User: What surface does this nanobody cover on its target, the uncharacterized protein LA_2151 from Leptospira interrogans?

Target: MKAGVAPNGRPYQVLIAENSRFQAKQLAQILESEGYQVIGFAENGKELVKLYDEHRLVDLITLDLNLPVMDGYATFFEIKGKGVLPRIVIVSEENTPAVLKNLIDEGAMDYIPKPIKREKILEKVNAAIKKVPKV

Starting binder: EVQLVESGGGVVQPGGSLRLSCAASGFILRYYLMSWVRQAPGKGPEWVSSITSGRDLTLYADSVKGRFTISRDNSKNTLYLQMNSLRPEDTALYYCARDSHLLKSLLSKYSSQGTLVTVSS

Model: It covers the target's Val69 to Asp71 loop and nearby helices bearing Lys46, Tyr73, Ala74, Phe77 and Asn102. Numbering is sequential along each chain, not an antibody scheme. All structures and binding effects here are computed, not measured.

User: Binder Thr52 packs against target Tyr73, and binder Leu103 grazes target Asn95. Rate Thr52 to Ala with Leu103 to Glu as positive, negative or null for affinity.

Model: Negative, the predictions suggest, so the start remains the parent, the best design so far. No reliable pose emerges, but alanine may offer the ring too little surface.

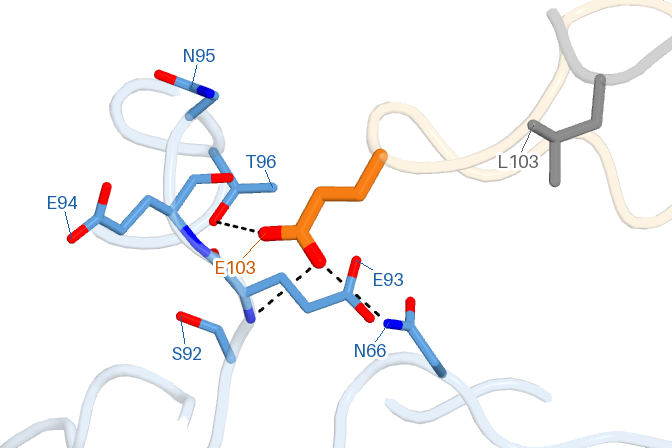
Leu103 to Glu near target Glu94 and Asn95, with the old binder overlaid on the new pose, the old side chain gray, the new orange and target residues blue. These views use one predicted model apiece and draw its polar contacts as dashes; a bond that most other predictions lack is treated as absent in the text.

User: Binder Tyr31 hydrogen-bonds to target Lys46, lies against it and Met70, and pairs backbones with target Asp71; binder Ser50 has no steady partner. How would Tyr31 to Ile with Ser50 to Leu change engagement?

Model: It weakens predicted engagement. The pose is uncertain, though losing tyrosine's ring and hydroxyl could contribute.

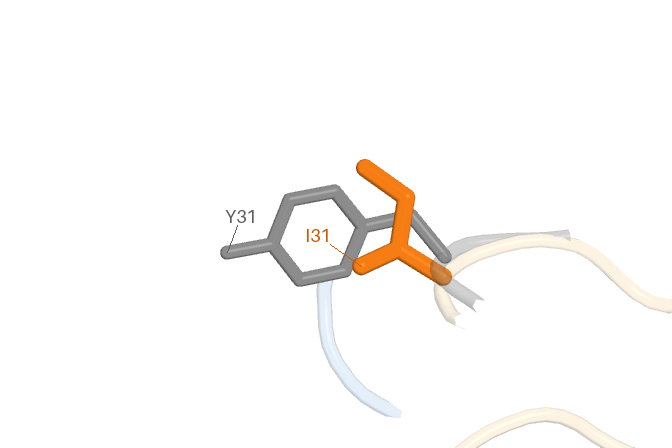
Tyr31 to Ile in overlay, with no target residue close enough to draw.

User: Returning to the residues beside target Tyr73 and Asn95, does Thr52 to Trp with Leu103 to Lys hold on more tightly?

Model: Seemingly not; its modelled grip stays similar, and the parent stands. Position 52 may tolerate bulk, but no dependable pose shows how.

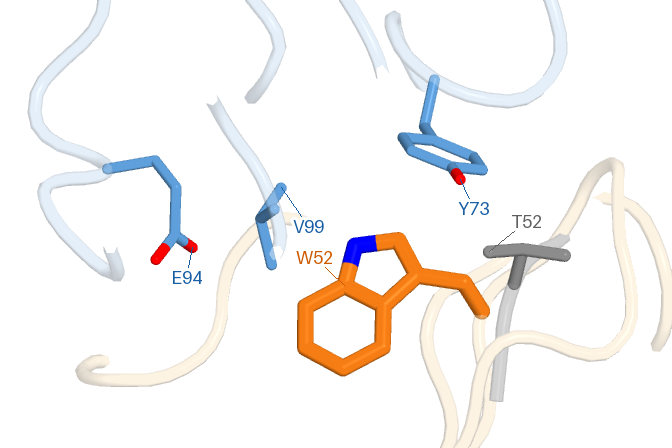
Thr52 to Trp with target Tyr73, Glu94 and Val99.

User: Binder Asp99 and Leu106 lack steady target contacts. Does Asp99 to Leu with Leu106 to Thr bind more tightly than the parent?

Model: No, about as tightly in the prediction, so neither is retained. The placement is unresolved; both positions may be peripheral.

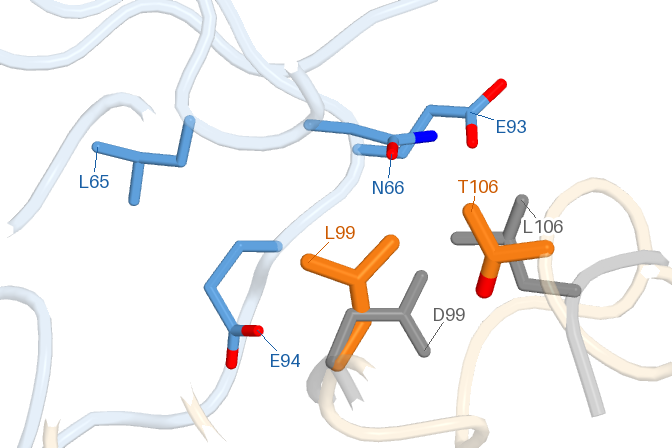
Asp99 to Leu and Leu106 to Thr with target Asn66, Glu93 and Glu94.

User: Binder Ser100 just brushes target Glu94. Would you keep Ser100 to Leu or drop it?

Model: Drop it; predicted binding suffers. Its contacts are uncertain, but a larger, greasy group may suit that acidic neighbor poorly.

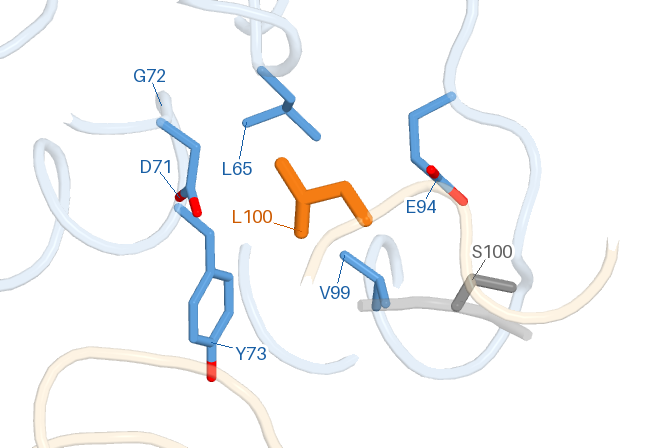
Ser100 to Leu in overlay, with target Asp71, Tyr73 and Glu94.

User: Binder Leu102 rests on target Thr96, while binder His101 has no stable contact. How do you rate His101 to Leu with Leu102 to Asn?

Model: Most likely negative for computed affinity. With no settled pose, lost nonpolar packing on target Thr96 is only a possibility.

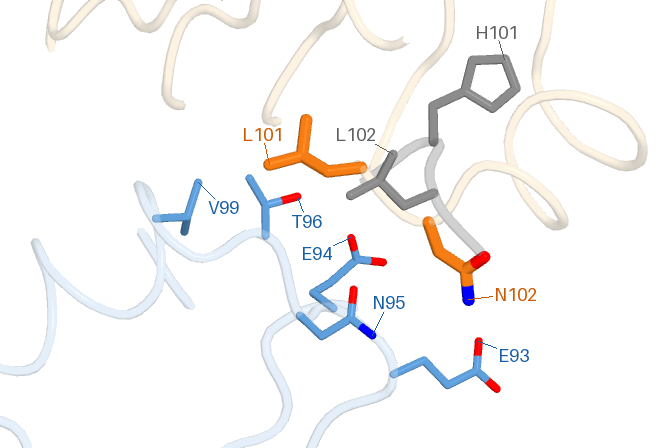
His101 to Leu and Leu102 to Asn with target Glu93 and Thr96.

User: How would Tyr31 to Asn with Leu102 to Asn, altering the partners of target Lys46, Met70 and Thr96, change engagement?

Model: It is expected to weaken engagement. The geometry is unclear, but two small polar side chains probably provide less packing.

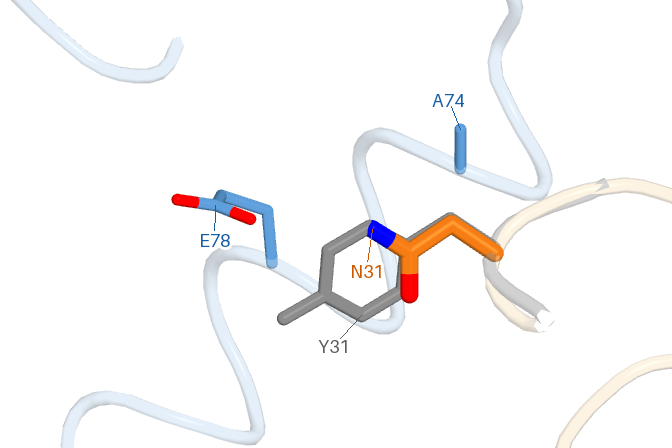
Tyr31 to Asn in overlay, with target Ala74 and Glu78.

User: Binder Ser53 sits against target Ala74, hydrogen-bonding to its backbone and to target Asp71; binder Ser105 makes no lasting contact. Does Ser53 to Leu with Ser105 to Tyr hold on more tightly?

Model: Seemingly not; its predicted grip loosens. No clear pose results, but leucine lacks serine's hydrogen-bonding hydroxyl, a plausible cost.

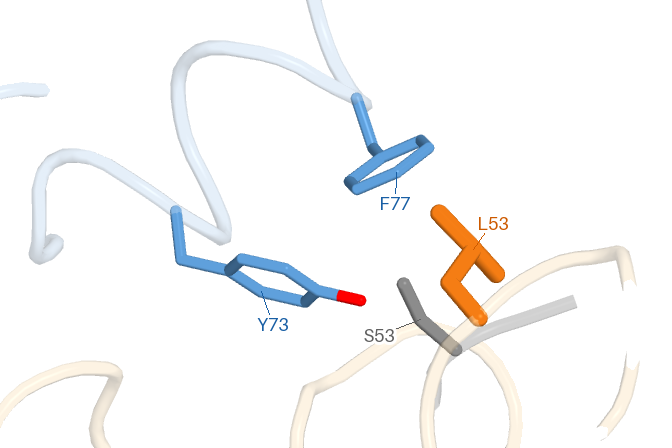
Ser53 to Leu in overlay, with target Tyr73 and Phe77.

User: Does Tyr31 to Met alone, replacing the ring against target Lys46 and Met70, bind more tightly than the parent?

Model: No, less tightly, as modelled. Although its contacts are unresolved, this single replacement suggests that a flexible hydrophobic chain cannot stand in for tyrosine.

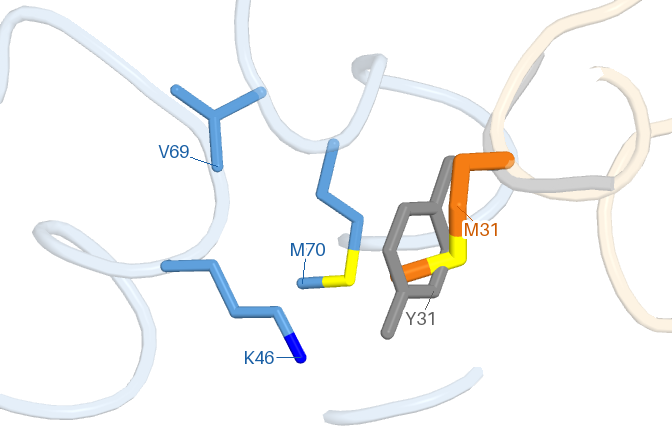
Tyr31 to Met with target Lys46, Val69 and Met70.

User: Would you keep Tyr31 to Asp with Thr52 to Leu, where the old residues meet target Lys46 and Tyr73 respectively?

Model: Drop it; computed binding suffers, and the pose is unreliable. Aspartate could attract the lysine but sacrifices aromatic packing; leucine's effect cannot be separated.

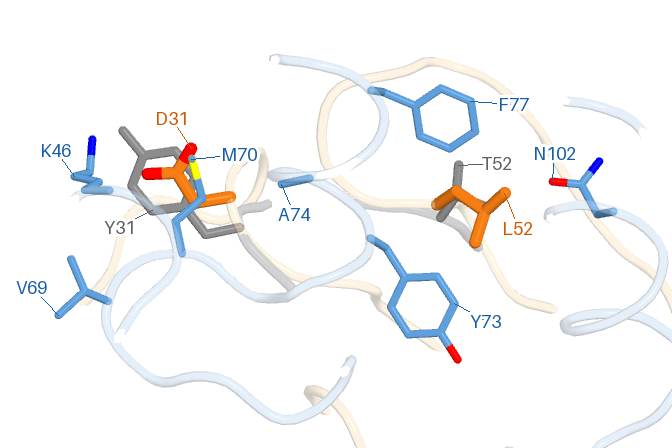
Tyr31 to Asp and Thr52 to Leu with target Lys46, Met70 and Tyr73.

User: Binder Arg55 lies against target Phe77. Rate Arg55 to Gly.

Model: Negative, by prediction. No firm pose emerges, but glycine removes the side chain covering that ring and may loosen the loop.

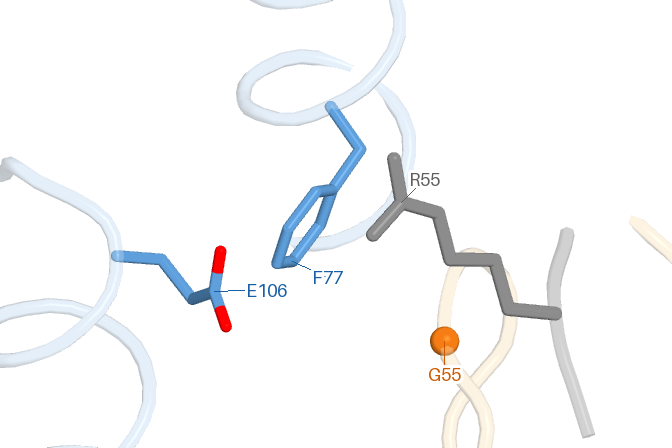
Arg55 to Gly with target Phe77 and Glu106.

User: Binder Tyr32 touches target Val69 and hydrogen-bonds to its backbone. How would Tyr32 to Leu change engagement?

Model: It strengthens predicted engagement, and this design becomes the parent. Leucine packs against target Asp71, while binder Leu59 and Leu102 lose their packing on target Ala98 and Thr96. A smaller side chain may let the binder settle differently, though the contacts alone don't explain the gain.

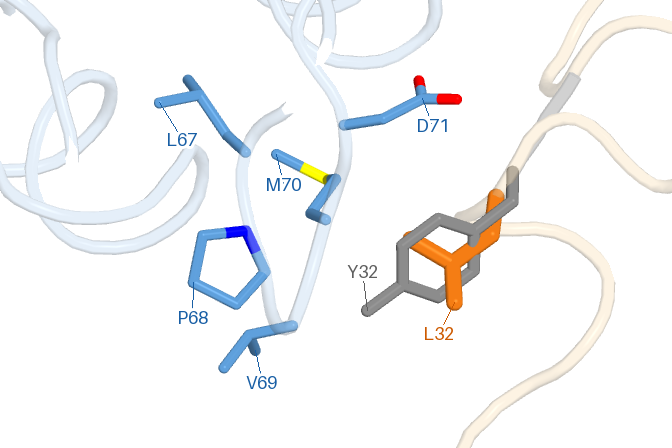
Tyr32 to Leu with target Val69, Met70 and Asp71.

User: In this parent, Leu32 meets target Asp71, and binder Arg55 both touches target Phe77 and forms a salt bridge with target Glu106. Does Leu32 to Phe with Arg55 to Gly hold on more tightly?

Model: Seemingly not; its computed grip stays similar, so the parent is unchanged. Phenylalanine rests on target Val69, glycine has no steady partner, and binder Tyr31 loses target Lys46 and Val69. New contacts may compensate: binder Asp56 hydrogen-bonds to target Tyr73 and Asn102, and binder Leu57 reaches target Ala98.

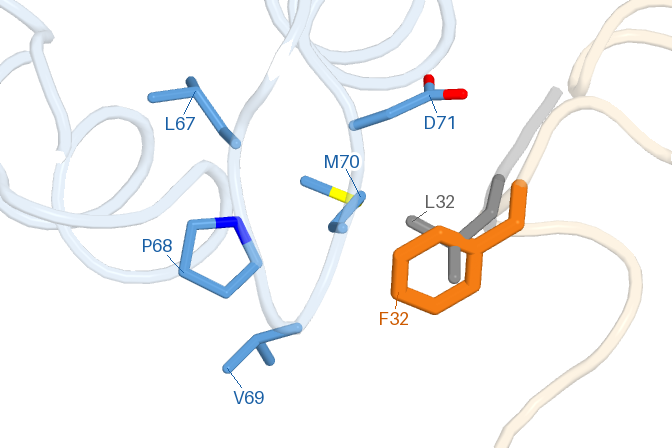
Leu32 to Phe with target Val69 and Asp71.

User: Binder Leu33 bonds through its backbone to target Asp71, and binder Ser53 to target Asp71 and Ala74. Does Leu33 to Arg with Ser53 to Tyr bind more tightly than the parent?

Model: No, far less tightly in the prediction, with no trustworthy pose. Two large side chains may crowd the hydrogen bonds around target Asp71.

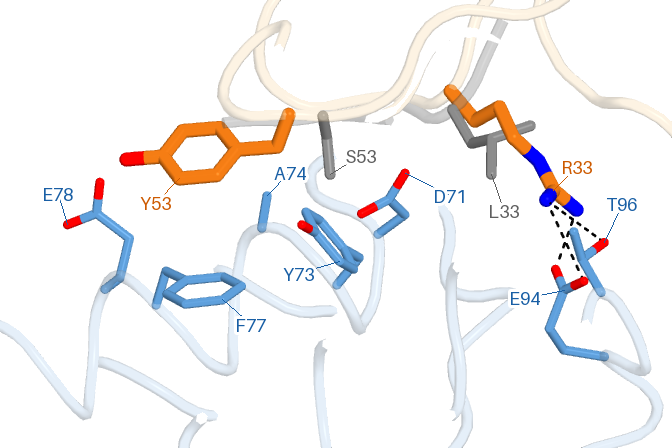
Ser53 to Tyr and Leu33 to Arg with target Asp71, Tyr73 and Ala74.

User: Binder Leu59 now only skims target Thr96, Ala98 and Val99. Would you keep Leu59 to Gln with Ser53 to His, at the serine bonded to target Asp71?

Model: Drop it; expected binding suffers greatly. The pose is undetermined, but every design enlarging Ser53 fares worse, suggesting a tight site, although none changes it alone.

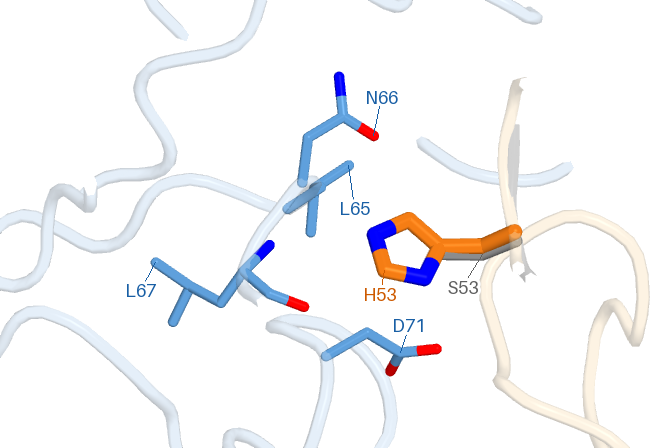
Ser53 to His in overlay, with target Asn66, Leu67 and Asp71.

User: Binder Tyr31 contacts target Lys46, Val69, Met70 and Asp71, and binder Arg55 contacts target Phe77 and Glu106. Rate Tyr31 to Asn with Arg55 to Gly.

Model: Strongly negative for predicted affinity. New contacts cannot be assigned, but stripping packing from two separate patches probably compounds the damage.

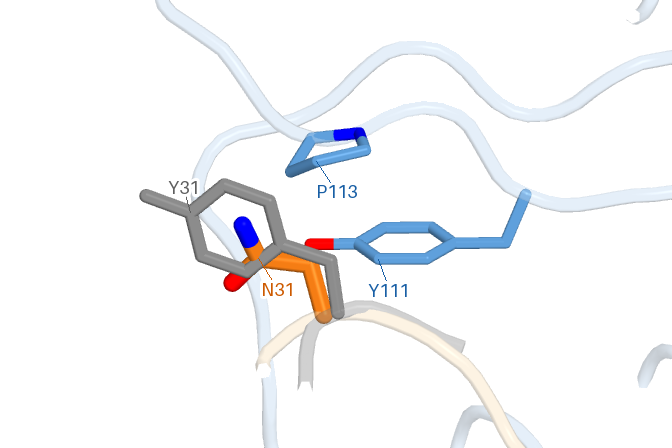
Tyr31 to Asn in overlay, with target Tyr111 and Pro113.

User: Binder Leu33 has its backbone bond to target Asp71, and binder Gly54 has no regular partner. How would Leu33 to Gln with Gly54 to Ala change engagement?

Model: It strengthens modelled engagement, and both replacements join the parent. Glutamine keeps the backbone bond, alanine nestles against target Tyr73 and Phe77, and binder Leu57 gains target Val99. The added methyl may fill a gap beside the rings, though neither replacement is isolated.

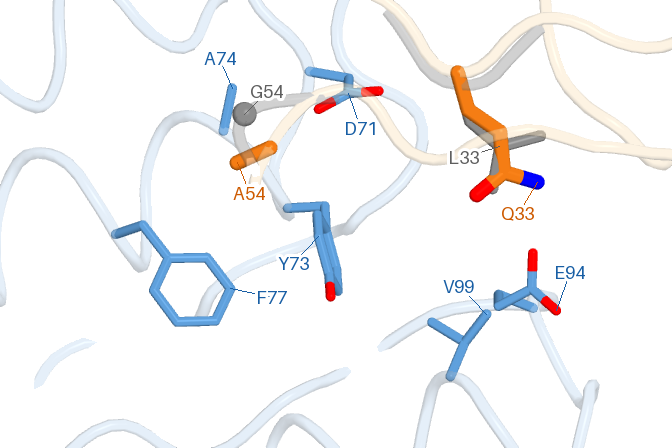
Leu33 to Gln and Gly54 to Ala with target Asp71, Tyr73 and Phe77.

User: Binder Ile28 has no consistent contact, and binder Thr52 still meets target Tyr73. Does Ile28 to Glu with Thr52 to Leu hold on more tightly?

Model: Seemingly yes, by prediction, and both are kept. Glutamate forms a salt bridge with target Lys46, and leucine spans target Tyr73 and Val99, while binder Tyr31 leaves target Val69. Charge pairing and wider hydrophobic cover may both help. The earlier loss with this leucine may therefore reflect its companion, Tyr31 to Asp, or the different parent.

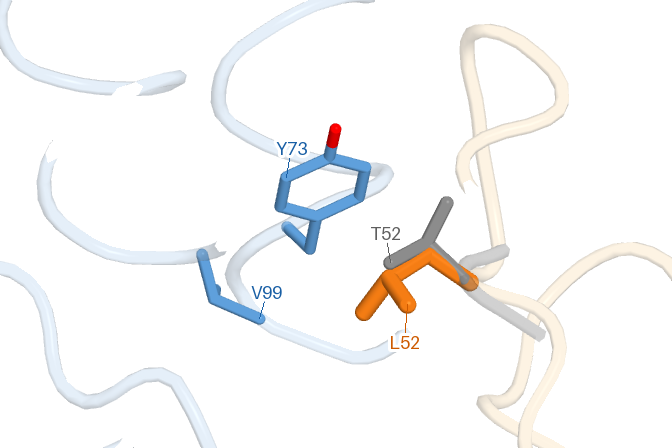
Thr52 to Leu with target Tyr73 and Val99.

User: Which design ranks highest, and what does this target want?

Model: The design combining Ile28 to Glu, Tyr32 to Leu, Leu33 to Gln, Thr52 to Leu and Gly54 to Ala: EVQLVESGGGVVQPGGSLRLSCAASGFELRYLQMSWVRQAPGKGPEWVSSILSARDLTLYADSVKGRFTISRDNSKNTLYLQMNSLRPEDTALYYCARDSHLLKSLLSKYSSQGTLVTVSS

It is predicted to bind far better than the start, with moderate confidence in its interface.

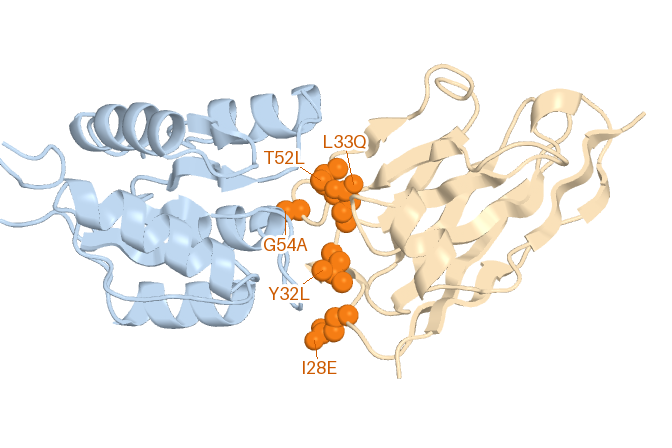
The final complex, with the target pale blue, the binder pale orange and side chains differing from the start as orange spheres.

The predictions favor hydrogen bonds centered on target Asp71, from the binder's backbone at 31 and 33 and a small serine at 53. They favor tyrosine at 31 against target Lys46 and Met70, with an acidic residue at 28 pairing with that lysine. Leucine is preferred to tyrosine at 32, despite having no steady contact in the final model.

Across target Tyr73, Phe77 and Val99, they favor nonpolar packing from binder Leu52, Ala54 and Leu57, alongside the long side chain of Arg55. They disfavor replacing binder Tyr31, putting leucine at 100, cutting Arg55 to glycine without compensating contacts and, judging from paired replacements, adding bulk at 53.